# Fitting a minibinder to a cupin surface

The binder covers a patch of β-strands and adjoining loops where nonpolar side chains lie among histidines and charged groups. This surface belongs to a quercetin dioxygenase-like cupin family protein from Microbacteriaceae.

Target sequence: MIDPAAMSNVADLAQLVTIEPGAKQVQQAFIAAGVRVMVFAFDTGQGLPEHAAPHPVLIQALQGELTVTAADRTVTLVPGGVVHFAPSLPHAVIADSPAKMALFMLTGEAASM

Starting binder, 69 residues: SKYSKKEFKKKVLKILNEFFKEYPELSSYDKEALKSKANNAIRKSEEKGEQDLEKFRQDVEDYIKEVLQ

Predicted structure:
Amino acid sequence: MIDPAAMSNVADLAQLVTIEPGAKQVQQAFIAAGVRVMVFAFDTGQGLPEHAAPHPVLIQALQGELTVTAADRTVTLVPGGVVHFAPSLPHAVIADSPAKMALFMLTGEAASM
Amino acid sequence: SKYSKKEFKKKVLKILNEFFKEYPELSSYDKEALKSKANNAIRKSEEKGEQDLEKFRQDVEDYIKEVLQ
């Protein structure tokens, strides 16, 4: 069960995944009070198809470059770049180069009604 | 190896699809994580001849238990 008073950590999220030719990898880094943290590795052209979550989501590029589309906008994330998605906002991600990204789902927040 | 590479791949994918049907509430993020586990199992069979369907099934069950609590 989730301990609301605990500290959860990973020293380097990028080390949890490996970029493989023609593939993607996804790892659950941890689940804690108010947040799920996942990490992804993509070869060029891999990504996440359009999806929406009932919680706010942050994505941060860790390595390489990503194209993110949502709400009729297209942005490029370079390493360190962050994007926020409102609850229920459809979004998609494509790797422009071999890339790694972190995803933070803020599970303490409900979807907008 | 207990199975040919093709037979093992089919068995892994069949197990994965059974879980997707059983747990329709899995998010697309969760489905991608489970596909990643399936690909790792298939790669071990193709590269090393390591074939462990029970471990794969258990790894999927453990993941689903963790995320659906």

Every structure and binding verdict here comes from computation, not measurement. A script picks the changes, and each mutant is built from and compared with the current lead, initially the starting binder. Changed residues always belong to the binder.

## Mutant 1

In helix 2, Tyr29 nestles against target Met38, His51, Leu103 and Met105 and hydrogen-bonds to His91, while Asp30 forms a salt bridge with target Arg36. Val67, in helix 3, touches target Ile31 and Arg36. Do Tyr29Asn, Asp30Glu and Val67Ala bring about stronger binding?

No, predicted binding weakens greatly, and no reliable pose emerges. Losing the aromatic ring may empty a pocket, though any of the three changes could contribute.

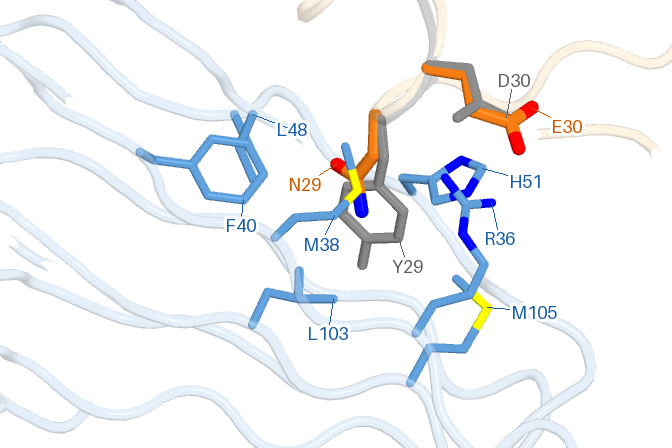
Tyr29Asn and Asp30Glu, overlaid on the earlier pose near target Arg36, Met38 and His51, with old side chains gray, new ones orange and target residues blue. Throughout, dashed lines are the polar contacts of just the one model drawn; the description keeps to bonds found in a majority of the models.

## Mutant 2

Tyr29 occupies that pocket, whereas Asn40 (helix 2) and the terminal Gln69 only graze target Gln25 and Met1, respectively. What happens when the binder carries Tyr29Asp, Asn40Gln and Gln69Ile?

Modelled binding deteriorates sharply, leaving the binder's placement uncertain. Burying a carboxylate among methionines and leucine is probably costly.

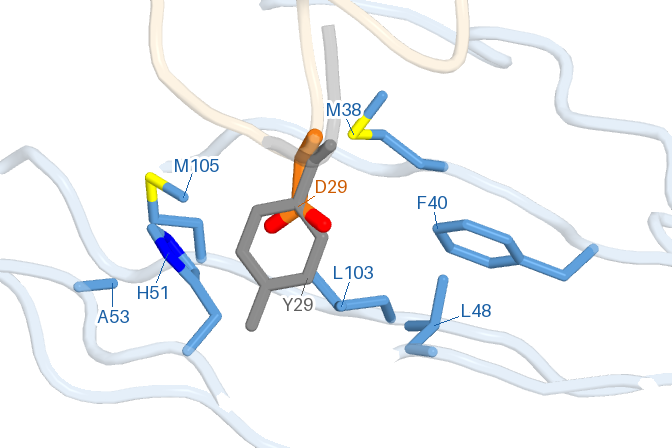
Tyr29Asp among target Met38, His51, Leu103 and Met105.

## Mutant 3

Further along helix 2 from Tyr29 and Asn40, Arg43 rests against target Glu20. True or false: Tyr29His, Asn40His and Arg43Met together strengthen binding.

False; computed binding gets much weaker, with no dependable pose. Histidine is aromatic, but may be too small and polar to replace tyrosine.

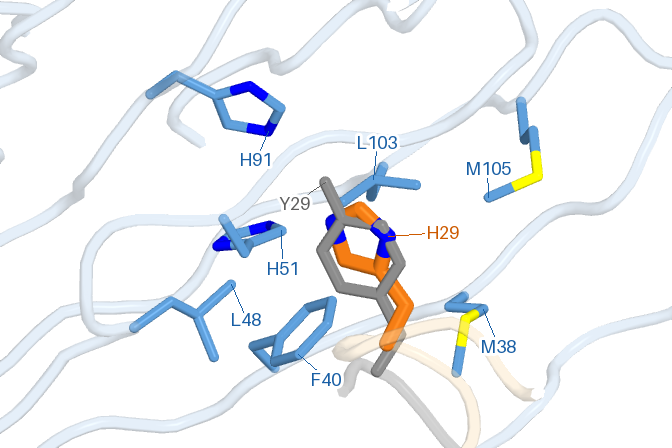
Tyr29His near target Met38, His51 and His91.

## Mutant 4

Glu32, in helix 2, forms a salt bridge with target Lys24. Consider Glu32Thr, along with Asn40Val and Arg43Gln beside target Gln25 and Glu20. Do they raise, lower or preserve binding?

They lower predicted binding, and the pose is uncertain. Short, neutral threonine cannot keep the salt bridge, which may explain part of the loss.

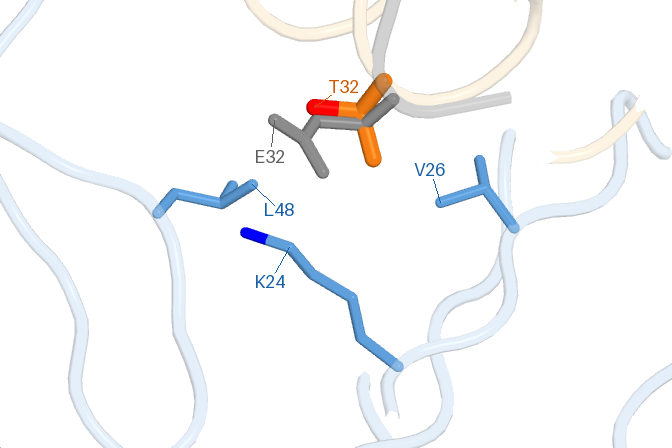
Glu32Thr beside target Lys24, Val26 and Leu48.

## Mutant 5

On either side of Tyr29 in helix 2, Ser28 touches target His51 and Ala33 touches target Val26. Do Ser28Lys, Tyr29Ile and Ala33Ile give stronger binding than the current lead's?

No, binding is expected to weaken. There is no trustworthy pose to inspect, but isoleucine at 29 lacks tyrosine's reach and hydroxyl, a plausible handicap.

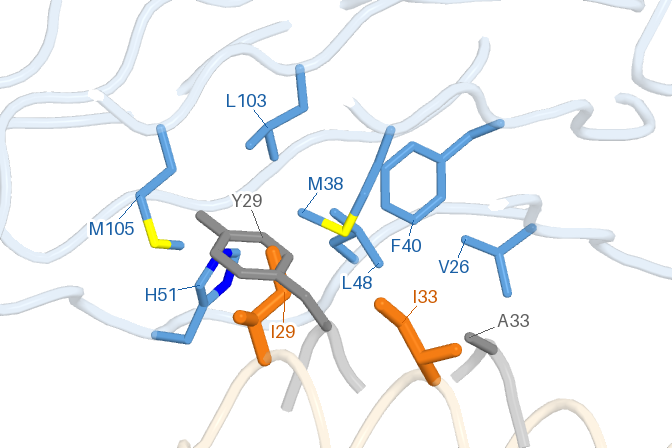
Tyr29Ile and Ala33Ile near target Val26, Met38 and His51.

## Mutant 6

Ser28 offers target His51 only a small polar side chain. What happens to binding with Ser28Leu alone?

Predicted binding improves, and this mutant becomes the current lead. Leu28 keeps the contact with target His51 and also reaches Pro49. The larger nonpolar side chain likely helps by covering more of this loop.

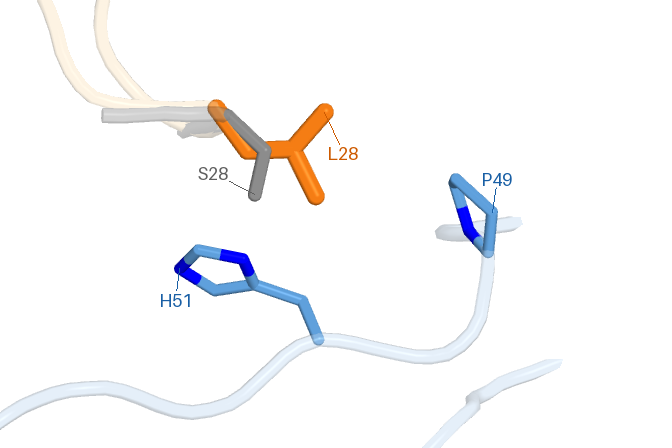
Ser28Leu beside target Pro49 and His51.

## Mutant 7

Tyr29's pocket now includes target Leu48, Ala33 meets target Val26, and Glu66 (helix 3) leans on target Ile31. True or false: Tyr29Asn, Ala33Ile and Glu66Asp strengthen binding.

False; modelled binding gets weaker. The pose shifts, Asn29 retains only target Met38 and Leu103, and Asp66 scarcely reaches target Ile31. Ile33 spreads across target Val26, Gln27, Gln28 and Met38, and binder Tyr63 gains a hydrogen bond to Gln28, but these gains apparently cannot offset the losses.

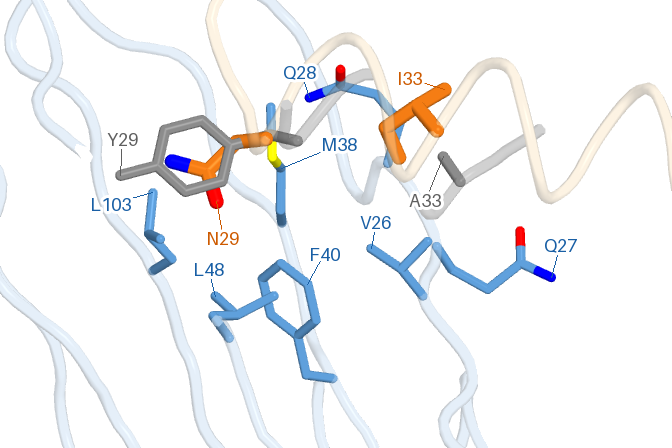
Tyr29Asn and Ala33Ile near target Val26, Gln28, Met38 and Leu103.

## Mutant 8

Leu28 covers target Pro49 and His51, Tyr29 fills its pocket, and Glu32 pairs with target Lys24. Do Leu28Phe, Tyr29His and Glu32Pro raise, lower or preserve binding?

They lower computed binding steeply, leaving no credible pose. The tyrosine and salt bridge are both gone, and proline may also distort helix 2.

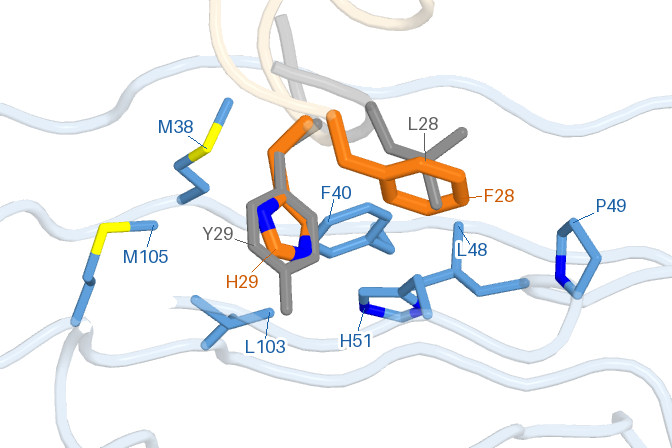
Tyr29His and Leu28Phe near target Met38, Pro49 and His51.

## Mutant 9

Unlike Tyr29 in its pocket and Glu32 beside target Lys24, Lys37 in helix 2 has no lasting target contact. Do Tyr29His, Glu32Tyr and Lys37Val bring about stronger binding?

No, predicted binding is far weaker, and the binder cannot be placed reliably. Disturbing both pocket and salt bridge is the likely cause.

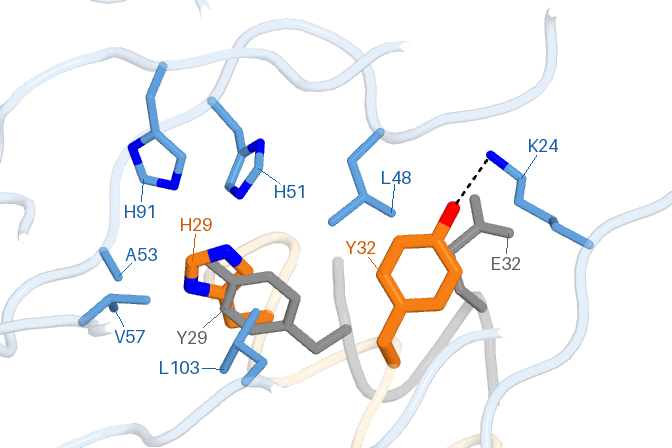
Tyr29His and Glu32Tyr near target Lys24, His51 and His91.

## Mutant 10

Asp30 pairs with target Arg36, Glu66 touches target Ile31, and Val67 touches both. What happens when the binder carries Asp30Asn, Glu66Leu and Val67Tyr?

Binding is expected to deteriorate severely, and no pose is convincing. Asparagine removes the charge facing target Arg36, and tyrosine may crowd the same patch, but their effects cannot be separated.

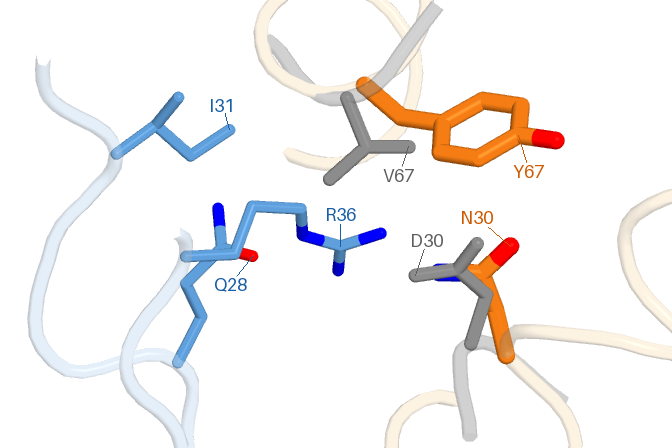
Val67Tyr and Asp30Asn, overlaid on the earlier pose near target Gln28, Ile31 and Arg36.

## Mutant 11

Leu28 lies on target Pro49 and His51, and Ala33 on target Val26. Ser36, also in helix 2, touches target Gln25 and hydrogen-bonds to Val26's backbone. True or false: Leu28Phe, Ala33Leu and Ser36Val strengthen binding.

True, predicted binding improves, and all three changes enter the current lead. Phe28 adds target Leu48, Leu33 adds target Gln27 and Met38, and Val36 lies along target Lys24, Gln25 and Val26. Binder Asn40 and Arg43 gain hydrogen bonds to target Gln25 and the Pro21 backbone, respectively, while Tyr29 trades target Leu48 for Val57. Broader nonpolar packing plausibly outweighs serine's lost hydrogen bond, though no single change can be credited.

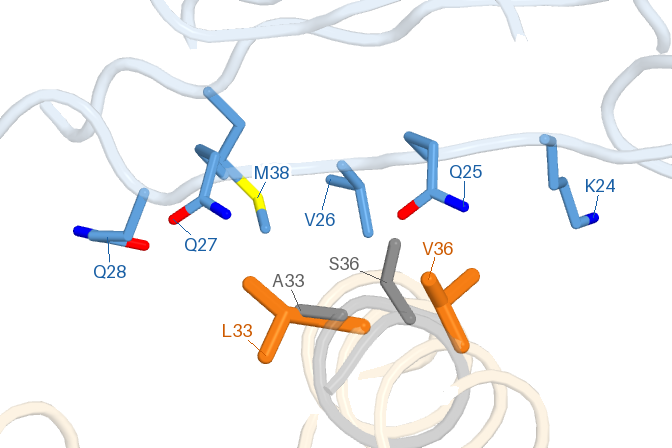
Ser36Val and Ala33Leu along target Lys24 through Gln28 and Met38.

## Mutant 12

Tyr29 now hydrogen-bonds to target His51 and His91, Glu32 meets target Lys24 and Leu48, and Lys65 (helix 3) has no regular target partner. Consider Tyr29Ser, Glu32Gln and Lys65Met. Do they raise, lower or preserve binding?

They lower modelled binding greatly, with no settled pose. Serine probably leaves the pocket mostly empty, and glutamine lacks glutamate's charge.

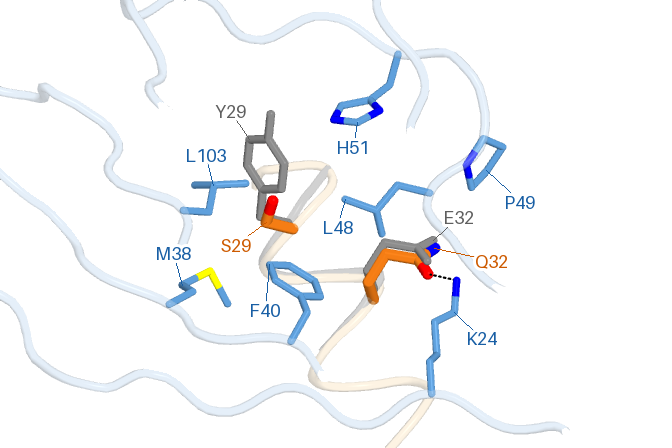
Tyr29Ser and Glu32Gln near target Lys24, Met38 and His51.

## Mutant 13

Tyr29 holds its pocket, Arg43 bonds to the backbone of target Pro21, and Val67 contacts target Ile31 and Arg36. Do Tyr29Trp, Arg43His and Val67Ser produce stronger binding?

No, computed binding weakens sharply, and the pose is unresolved. Tryptophan may be too bulky and lacks the hydroxyl, although the other changes could also hurt.

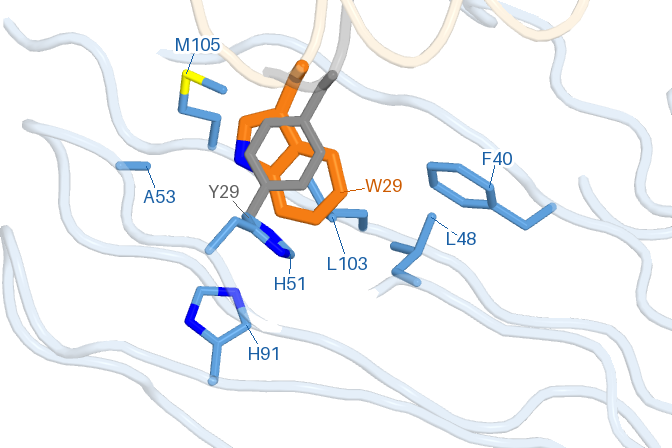
Tyr29Trp among target His51, His91, Leu103 and Met105.

## Mutant 14

Glu32 pairs with target Lys24 and rests on Leu48. What happens to binding with Glu32Met alone?

Predicted binding deteriorates greatly. Met32 still touches target Leu48, but the salt bridge disappears. Binder Val36 and Asn40 also lose their contacts with target Gln25, and Arg43 its bond to target Pro21. This isolated change suggests that the charge pair helps seat the rest of helix 2.

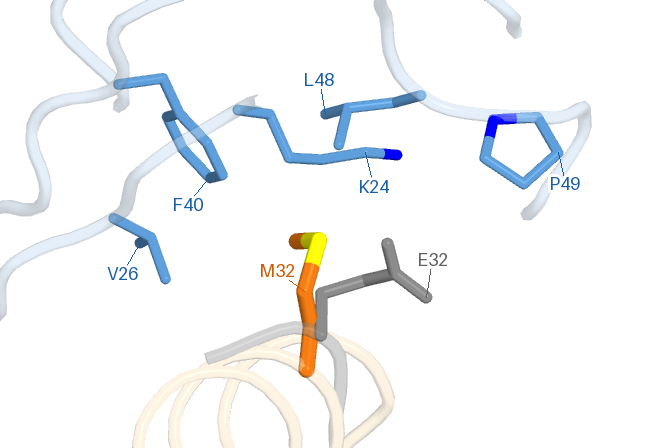
Glu32Met near target Lys24, Val26 and Leu48.

## Mutant 15

Ser27, in the loop before helix 2, only brushes target Arg36 and Met105. True or false: Ser27Asp strengthens binding.

False; modelled binding is essentially unchanged, so the current lead stays. Asp27 forms a salt bridge with target Arg36, while binder Tyr29 loses target Val57. The new pairing may add little because binder Asp30 already engages that arginine.

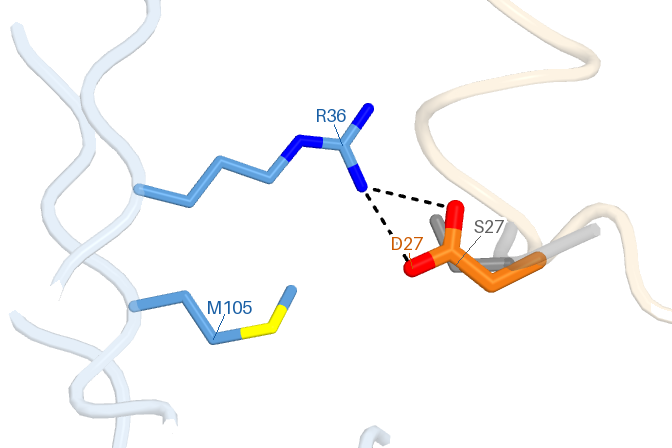
Ser27Asp beside target Arg36 and Met105.

## Mutant 16

Phe28 covers target Leu48, Pro49 and His51; Leu33 meets target Val26, Gln27 and Met38; Val67 touches target Ile31 and Arg36. Do Phe28Tyr, Leu33Ile and Val67Leu raise, lower or preserve binding?

They lower predicted binding by a wide margin. Tyr28 keeps only target His51, Ile33 loses target Gln27, and Leu67 hardly meets its partners. Binder Arg43 gains a salt bridge to target Glu20, apparently not enough to compensate. Even conservative changes seem able to spoil a close fit.

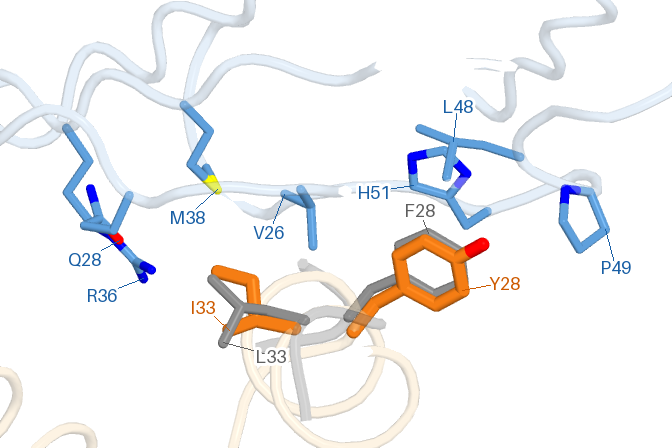
Leu33Ile and Phe28Tyr near target Val26, Met38, Pro49 and His51.

## Mutant 17

Ser27 skims target Arg36 and Met105, while Phe20 (helix 1) and Lys44 (helix 2) make no persistent target contact. Do Phe20Leu, Ser27Glu and Lys44Ala bring about stronger binding?

Yes, stronger binding is predicted, and this mutant becomes the current lead. Glu27 lies against target His55 and hydrogen-bonds to it. Binder Tyr29 regains target Leu48, while Val67 loses target Ile31. Glutamate's extra length may supply a contact that aspartate misses. Leu20 and Ala44 remain off the interface, so contacts cannot explain any part they play.

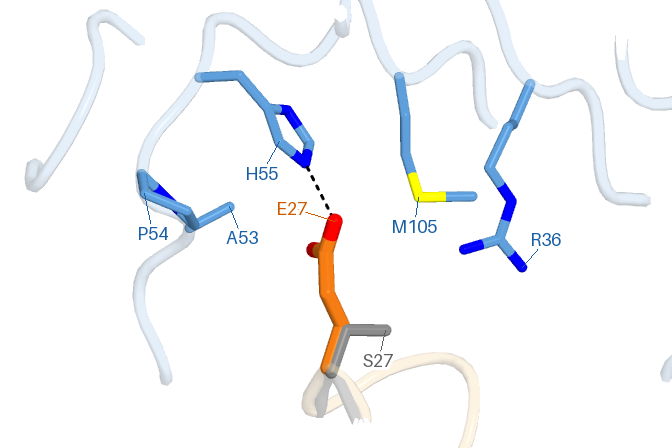
Ser27Glu near target Arg36, Pro54 and His55.

## Mutant 18

Glu27 hydrogen-bonds to target His55. What happens when the binder carries Glu27His?

Computed binding deteriorates, so glutamate stays. His27 touches target Pro54 and Met105 instead, and binder Val67 recovers target Ile31. These contacts seem a poor exchange for the bond to target His55.

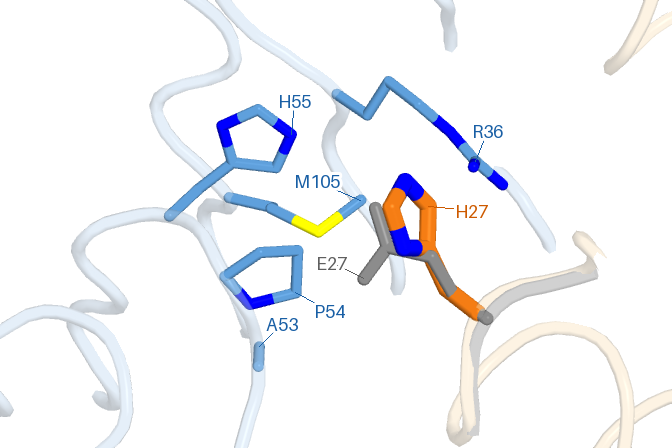
Glu27His near target Pro54, His55 and Met105.

## What this target wants from a binder

The best design is mutant 17, predicted to bind far better than the start, with a confidently modelled interface. It carries Phe20Leu, Ser27Glu, Ser28Phe, Ala33Leu, Ser36Val and Lys44Ala.

Final binder: SKYSKKEFKKKVLKILNEFLKEYPELEFYDKELLKVKANNAIRASEEKGEQDLEKFRQDVEDYIKEVLQ

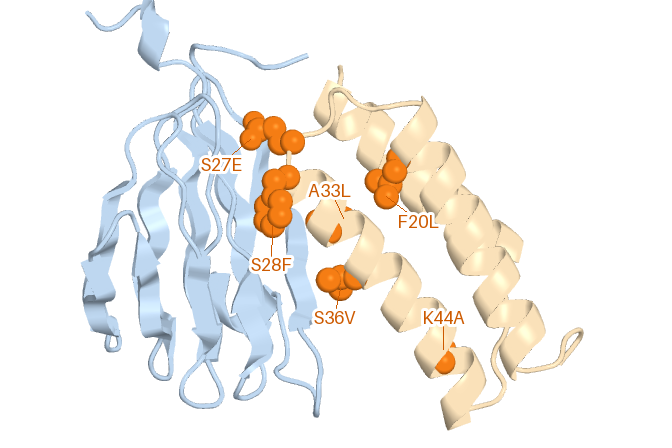
The final complex, with the target pale blue, the binder pale orange and side chains that differ from the start as orange spheres.

The predictions favor an interface carried by helix 2. At its center, Tyr29 sets its ring among nonpolar side chains and hydrogen-bonds to target His51 and His91. Every mutant replacing it fares worse, though none changes it alone. Around it, the models prefer fitted hydrophobic groups: leucine improves on serine at 28, and Phe28, Leu33 and Val36 together improve matters further.

Acidic side chains are favored at the edges, with Glu32 facing target Lys24, Glu27 reaching target His55 and, less certainly, Asp30 facing target Arg36. In helix 3, Tyr63, Glu66 and Val67 cover target Gln28, Ile31 and Arg36.

The predictions argue against replacing binder Tyr29 or removing the charge at 32. They also suggest caution with binder Val67, whose replacements appear only in losing combinations, and with assuming that similar side chains will fit equally well.